The binder covered a largely hydrophobic helical face of bacterial phosphopantetheine adenylyltransferase, along with neighbouring polar loops.

Target sequence: MKTALVPGSFDPITAGHVDIIKRAATLFDHVVVAVLTNSKKQPLFSTVERKELIRTSLEGVENVSVEAFDGLLMDIAKQKDAVAIVKGLRSVTDFEYEAAMSSMNQAIDPSIQTVFLQTDPALSFVSSSIVKEVAKYEALPENLVPPHVADALRAKFADK

Starting 63-residue minibinder: MRKLSKAQAQEMLEVLNALMKMKLDRHGKEDAEAEELFSFDFDDSDVDEMYFLYQYLKKKINQ

The predicted pose of the binder on its target:
């Protein structure tokens, strides 16, 4: 059984994340979507909210689980018996940065590989930051996030 | 997991500090010290990964 770990803050999950997770789910027997939490941050969505938004976004994908973690990525990967960490790449500058991070992770545990999947070019501009900014101004297009995520974003900014 | 020497952990921390500065520069914080990255509430998902790696390397250096 080959398990992959897909890490991220997912605040919120985007159409780009869904694409990468689904593609990882076709390559590995199981995918753990690892919601990284950091008590020094105040995300838009709580950990419980982020996990629920992710689960609903992946409805019908049978080999995916969603868990929250606070700790070293390589410890999490070892705990879940993952063979790979899967990350999406949107740009060349993302790769330069992520290659350095990957090399350090490999020095910590060389038994766990990092696999990069090129983001769908149509989604390359989509990030949680952009999605939140556009939603703040009530201008969120229909296809940047799943519909229930769009609803959750609108609810967050309609609280006034 | 591999045993890191203090020297290896120090080399890795230098690389990580450079990446932290690159992230600060992208957010217009060119005058900030690398460690201040974690004091800002940036939405970048990889900042959380960097935070825990930073703590791990600091611990290895101080063993």
């Amino acid at each position: 059984m080959k398990t992959a770990l897909v890490p991220g803050s997912f605040d919120p999950i985007t159409a780009g994340h869904v694409d990468i997770i689904k593609r990882a789910a076709t390559l590995f027997d199981h995918v753990v979507v690892a919601v990284l939490t950091n008590s020094k941050k105040q995300p838009l969505f709580s950990t419980v909210e982020r996990k629920e938004l992710i689960r609903t976004s992946l409805e019908g994908v049978e080999n995916v689980s969603v868990e929250a973690f606070d700790g070293l990525l390589m410890d999490i990967a070892k705990q879940k018996d993952a063979v790979a960490i899967v990350k999406g790449l949107r740009s060349v500058t993302d790769f330069e940065y992520e290659a350095a991070m990957s090399s350090m992770n490999q020095a910590i545990d060389p038994s766990i590989q990092t696999v990069f999947l090129q983001t769908d070019p149509a989604l390359s501009f989509v990030s949680s930051s952009i999605v939140k900014e556009v939603a703040k101004y009530e201008a969120l297009p229909e296809n940047l996030v799943p519909p229930h995520v769009a609803d959750a974003l609108r609810a967050k900014f309609a609280d006034k | 997991m591999r045993k890191l020497s203090k020297a290896q952990a120090q080399e890795m921390l230098e690389v990580l500090n450079a990446l932290m500065k690159m992230k600060l520069d992208r957010h217009g914080k060119e005058d900030a010290e690398a460690e201040e990255l974690f004091s800002f509430d940036f939405d970048d998902s990889d900042v959380d990964e960097m935070y825990f790696l930073y703590q791990y390397l600091k611990k290895k250096i101080n063993q």

All structures and binding outcomes here were computed predictions, not measurements. Every swap was in the binder, and three-letter names denote target residues unless marked otherwise.

## Candidate 1

Serines 39 and 45, both peripheral, went to isoleucine, and phenylalanine 52, against Asp70 and Gly71, to histidine. With these swaps, the predicted complex was about as tight as the starting one. The histidine added hydrogen bonds to Asp70 and nearby backbone, perhaps only repaying the cost of shedding water.

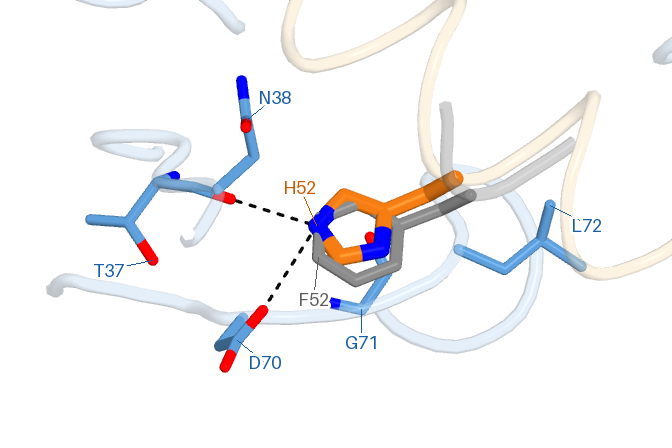
Phenylalanine 52 (gray) to histidine (orange), with target Thr37, Asp70 and Gly71 in blue. Dashes in these pictures mark polar contacts in a single prediction; some don't hold up in repeat predictions, and the text doesn't count them.

## Candidate 2

Serine 45 went to alanine, aspartate 46, near Glu98, to glutamine, and glutamate 49, which bonded Lys87 and Asn105, to lysine. The set weakened predicted affinity. The lysine paired with Glu98 but faced Lys87, probably replacing attraction with repulsion there.

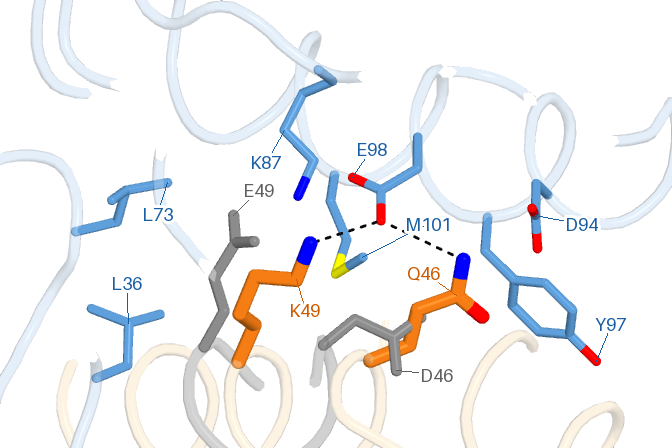
Glutamate 49 to lysine and aspartate 46 to glutamine, near Lys87 and Glu98.

## Candidate 3

Arginine 2, on Ile108 and Pro110, went to glutamate; aspartate 43, bonded to Ser129 and Lys132, to valine; and phenylalanine 52 to tyrosine. Relative to the current lead, the modelled interaction was neither stronger nor weaker. Positions 2 and 43 lost their contacts, which were perhaps dispensable or offset by the tyrosine's bond to Thr37's backbone.

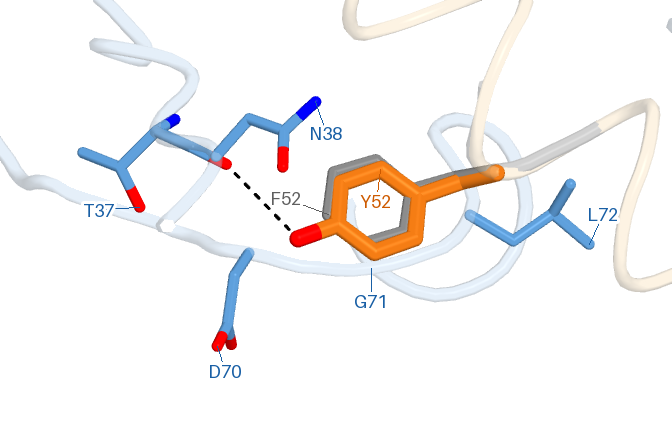
Phenylalanine 52 to tyrosine, beside Thr37, Asp70 and Gly71.

## Candidate 4

The swaps were phenylalanine 38, grazing Lys40, to glutamate, and both glutamate 49 and phenylalanine 52 to glutamine. Predicted affinity fell. Position 49 kept only a hydrogen bond in place of its Lys87 salt bridge, suggesting that charge mattered, though position 52 also lost Asp70.

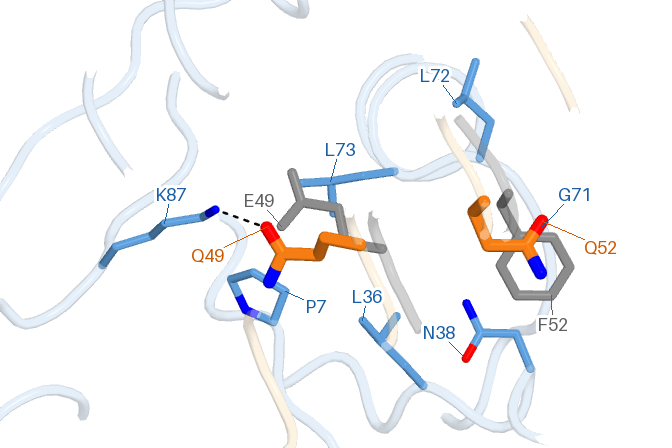
Glutamate 49 and phenylalanine 52 to glutamine, near Gly71 and Lys87.

## Candidate 5

When aspartate 43 to alanine, serine 45 to isoleucine and phenylalanine 52 to histidine were introduced, the predicted complex was about as tight. The alanine met Ile130 and bonded Arg90 through its backbone, so this loop apparently could adapt.

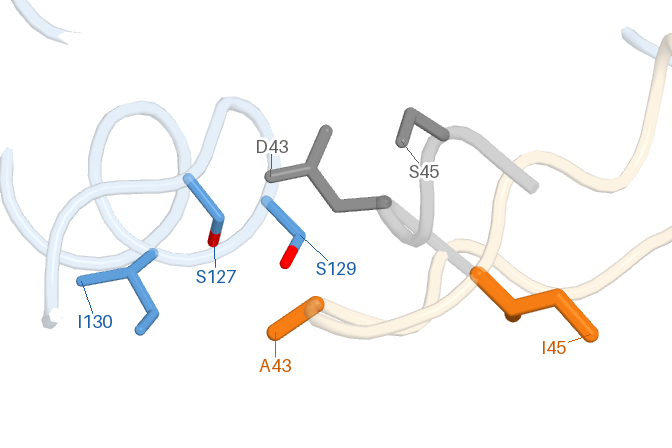
Aspartate 43 to alanine and serine 45 to isoleucine, with Ser129 and Ile130, the old binder overlaid on the new pose.

## Candidate 6

Methionine 12 (on Met104, Ala107 and Ile108), aspartate 43 and methionine 50 (on Met101) each went to tryptophan, and leucine 53 (on Leu72, Met101 and Met104) to methionine. This left predicted affinity essentially as it was. Position 50 reached Tyr97 and position 53 added Asn105 and Ile108, but position 12 lost Ile108, possibly an even trade.

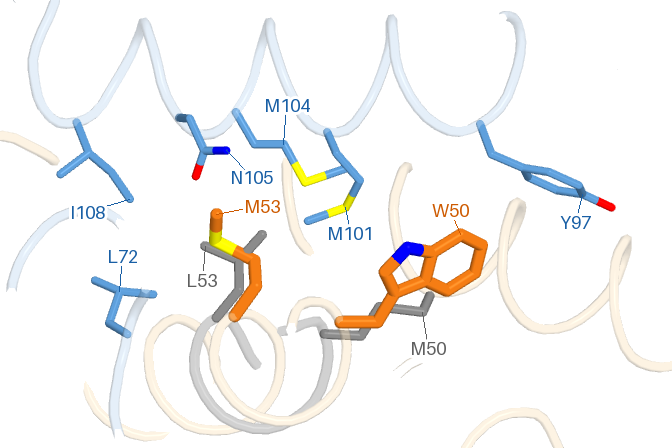
Leucine 53 to methionine and methionine 50 to tryptophan, by Tyr97, Met101 and Met104.

## Candidate 7

Arginine 2 went to valine, leucine 16 (on Met104) to serine, leucine 19 (on Tyr97, Ala100 and Met101) to tryptophan, and phenylalanine 38 to tyrosine. Against the current lead, computed binding was similar. The tryptophan bonded Tyr97's backbone, perhaps compensating for looser packing on Met104.

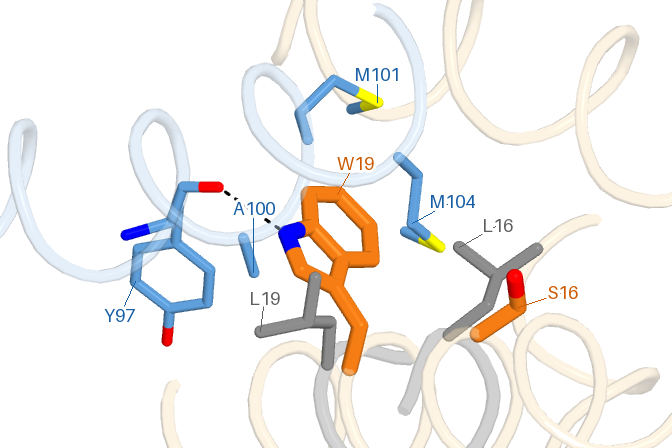
Leucine 19 to tryptophan and leucine 16 to serine, along Tyr97 and Met104.

## Candidate 8

The swaps were arginine 2 to methionine, serine 45 to tyrosine and aspartate 48, which bonded Ser9, Asn38 and Lys41, to glutamine. Predicted affinity held steady. Those bonds vanished, but the tyrosine settled against Pro7, Gly8 and Leu36, which may have balanced the loss.

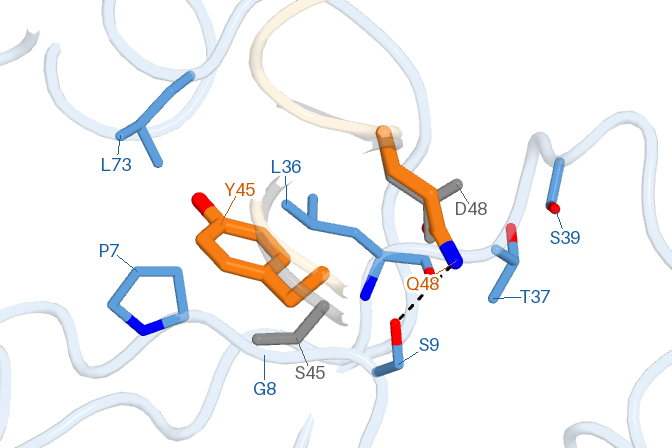
Aspartate 48 to glutamine and serine 45 to tyrosine, near Pro7, Ser9 and Leu36.

## Candidate 9

When arginine 2 went to valine, methionine 12 to isoleucine and serine 45 to lysine, the modelled complex was no tighter or looser. The valine retained the Ile108 bond, which needed only backbone. The lysine reached Gly88 and Glu98, possibly offsetting reduced packing at position 12.

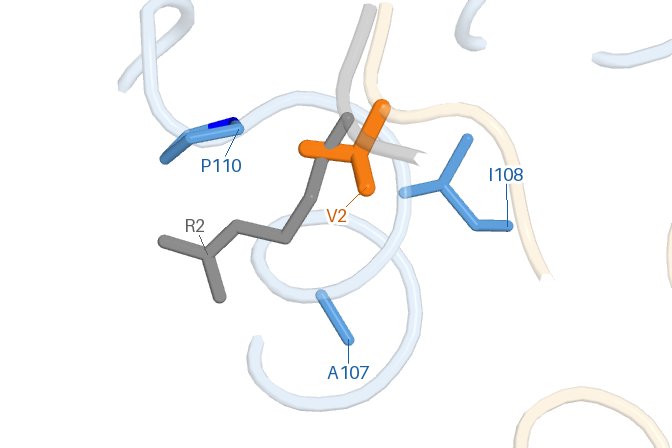
Arginine 2 to valine, beside Ile108 and Pro110.

## Candidate 10

Methionine 22 went to arginine, and lysine 23, serine 39 and lysine 60 to isoleucine; none had touched the target consistently. The set improved predicted affinity and became the current lead. Positions 22 and 23 now lay against Tyr97, while 39 and 60 stayed clear. Covering that ring plausibly helped, though no swap was tested alone.

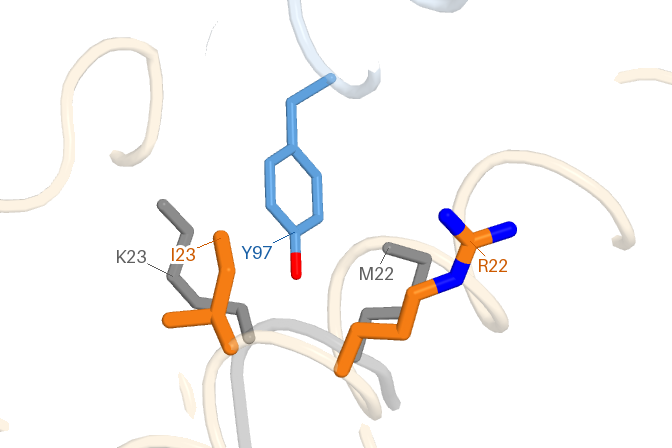
Methionine 22 to arginine and lysine 23 to isoleucine, with Tyr97.

## Candidate 11

Leucines 16 and 53, both on Met104, went to alanine; aspartate 43, now along Ser127 to Ser129, to tyrosine; and tyrosine 56, on Leu72 and Ile108, to asparagine. Relative to the current lead, the predicted interaction was far weaker. No reliable arrangement emerged, so stripped hydrophobic packing was only a likely cause.

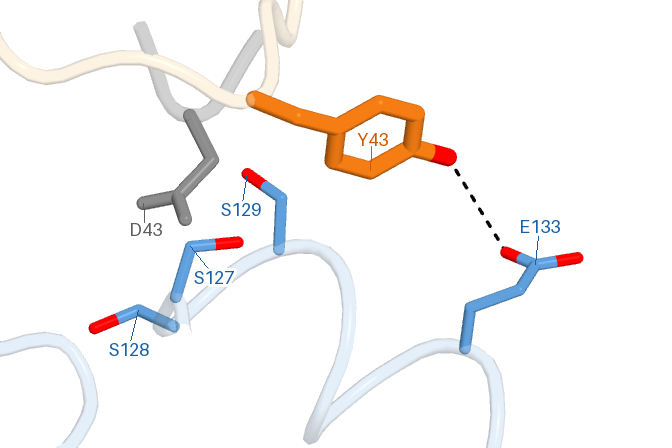
Aspartate 43 to tyrosine, with Ser127, Ser129 and Glu133.

## Candidate 12

The swaps were serine 45, now bonded to Glu98, to leucine; glutamate 49, paired with Lys87, to phenylalanine; and tyrosine 56 to methionine. Predicted affinity fell sharply. The binder could not be placed with confidence, but losing the Lys87 salt bridge would fit candidates 2 and 4.

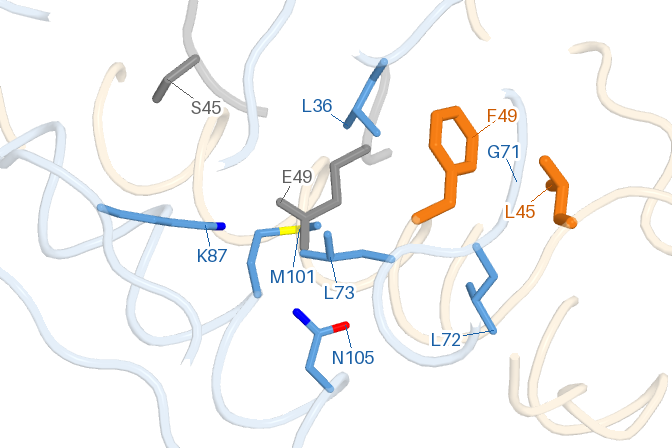
Glutamate 49 to phenylalanine and serine 45 to leucine, overlaid on the earlier pose near Leu73, Lys87 and Asn105.

## Candidate 13

When valine 15 (on Met104) went to alanine, arginine 26 (on Tyr97) to aspartate and serine 45 to isoleucine, the predicted complex was tighter, and this became the current lead. The aspartate hydrogen-bonded Tyr97 and the isoleucine rested against it. That isoleucine had brought no evident gain in candidates 1 and 5, so enclosing Tyr97 may have taken several residues together.

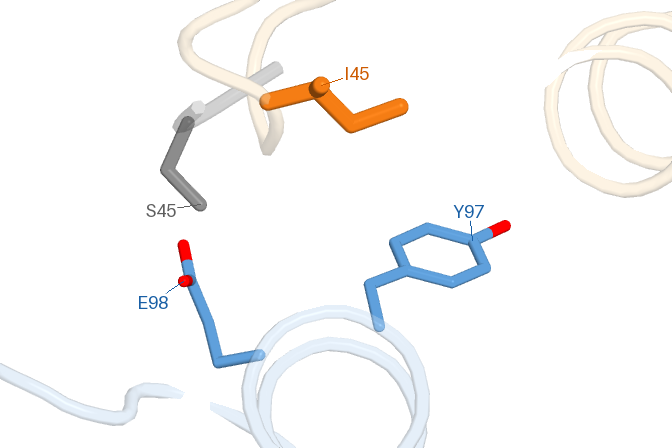
Serine 45 to isoleucine, beside Tyr97 and Glu98.

## Candidate 14

Arginine 2 went to valine, isoleucine 23 (on Tyr97) to tryptophan, aspartate 48 (bonded to Ser9 and Asn38) to glutamine, and leucine 53 (on Leu72 and Met104) to phenylalanine. This greatly weakened predicted affinity. Both aromatics kept their partners, while position 48 lost its bonds. Candidate 8 had tolerated that glutamine, so crowding or the absence of its compensating tyrosine may have contributed.

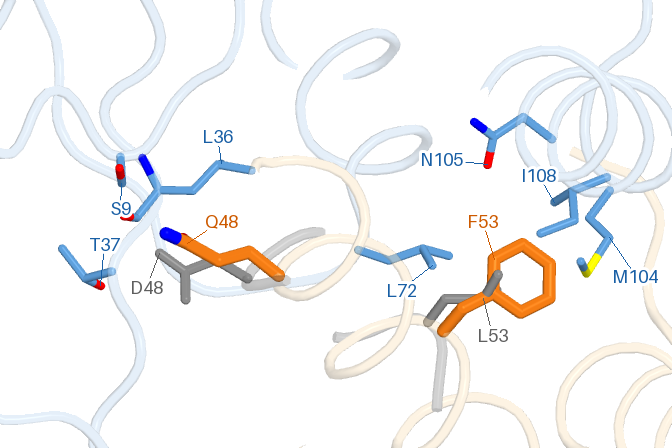
Leucine 53 to phenylalanine and aspartate 48 to glutamine, with Ser9, Leu72 and Met104.

## Candidate 15

Aspartate 43, now at Arg90 and Ile130, went to glycine, the loosely engaged aspartate 46 to serine, and phenylalanine 52 to histidine. Compared with the current lead, modelled binding was about equal. The histidine repeated its hydrogen bonds from candidate 1 and the glycine merely grazed Ser129, again suggesting permissive positions.

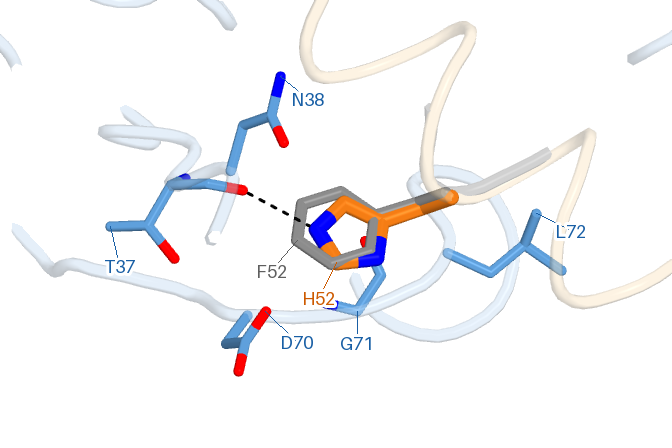
Phenylalanine 52 to histidine, among Thr37, Asp70 and Gly71.

## Candidate 16

The swaps were arginine 2 to tyrosine, leucine 19 (on Tyr97, Ala100 and Met101) to isoleucine, phenylalanine 40 (grazing Lys41) to leucine, and aspartate 43 to glutamate. Predicted affinity fell. Position 19 kept only Ala100 and position 2 lost its Ile108 bond. The latter loss had been tolerated before, making position 19 the likelier cause.

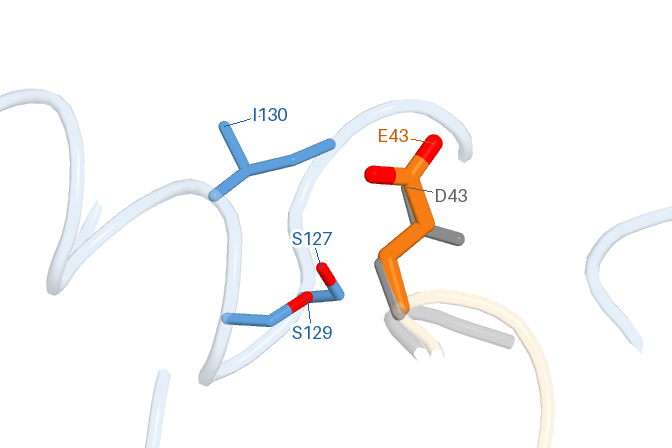
Aspartate 43 to glutamate, near Ser129 and Ile130.

## What the target favored

Candidate 13, which also carried the swaps of candidate 10, was best overall, with predicted binding far better than the start.

Final sequence: MRKLSKAQAQEMLEALNALMKRILDDHGKEDAEAEELFIFDFDDIDVDEMYFLYQYLKKIINQ

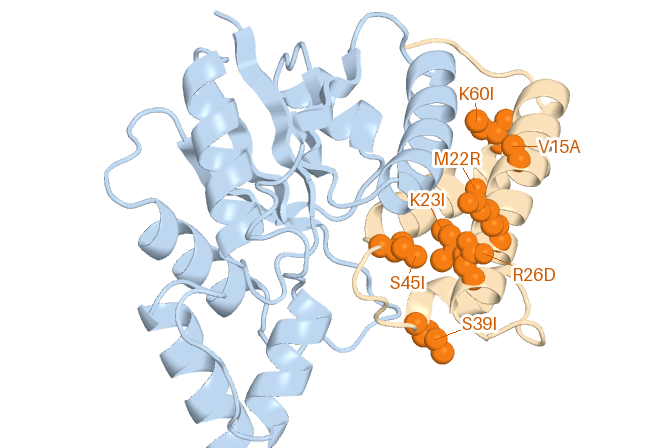
The final complex, with the target pale blue, the binder pale orange and side chains changed from the start as orange spheres.

The predictions favored surrounding target Tyr97, here with the binder's Leu19, Arg22, Ile23 and Ile45 for packing and its Asp26 for a hydrogen bond. They also favored the binder's Glu49 opposite target Lys87 and, less certainly, its Asp48 against target Ser9 and Asn38. Sizeable hydrophobic side chains at binder positions 16, 53 and 56 appeared to suit the patch around target Leu72 and Met104.

Binder positions 2 and 43 accepted varied side chains, and position 52 accepted several aromatic rings. The predictions disfavored sets that removed the negative charge at 49, shrank 16, 53 and 56 together, or put isoleucine at 19, though each was seen only alongside other swaps. Extra bulk or hydrogen bonds did not reliably improve predicted binding.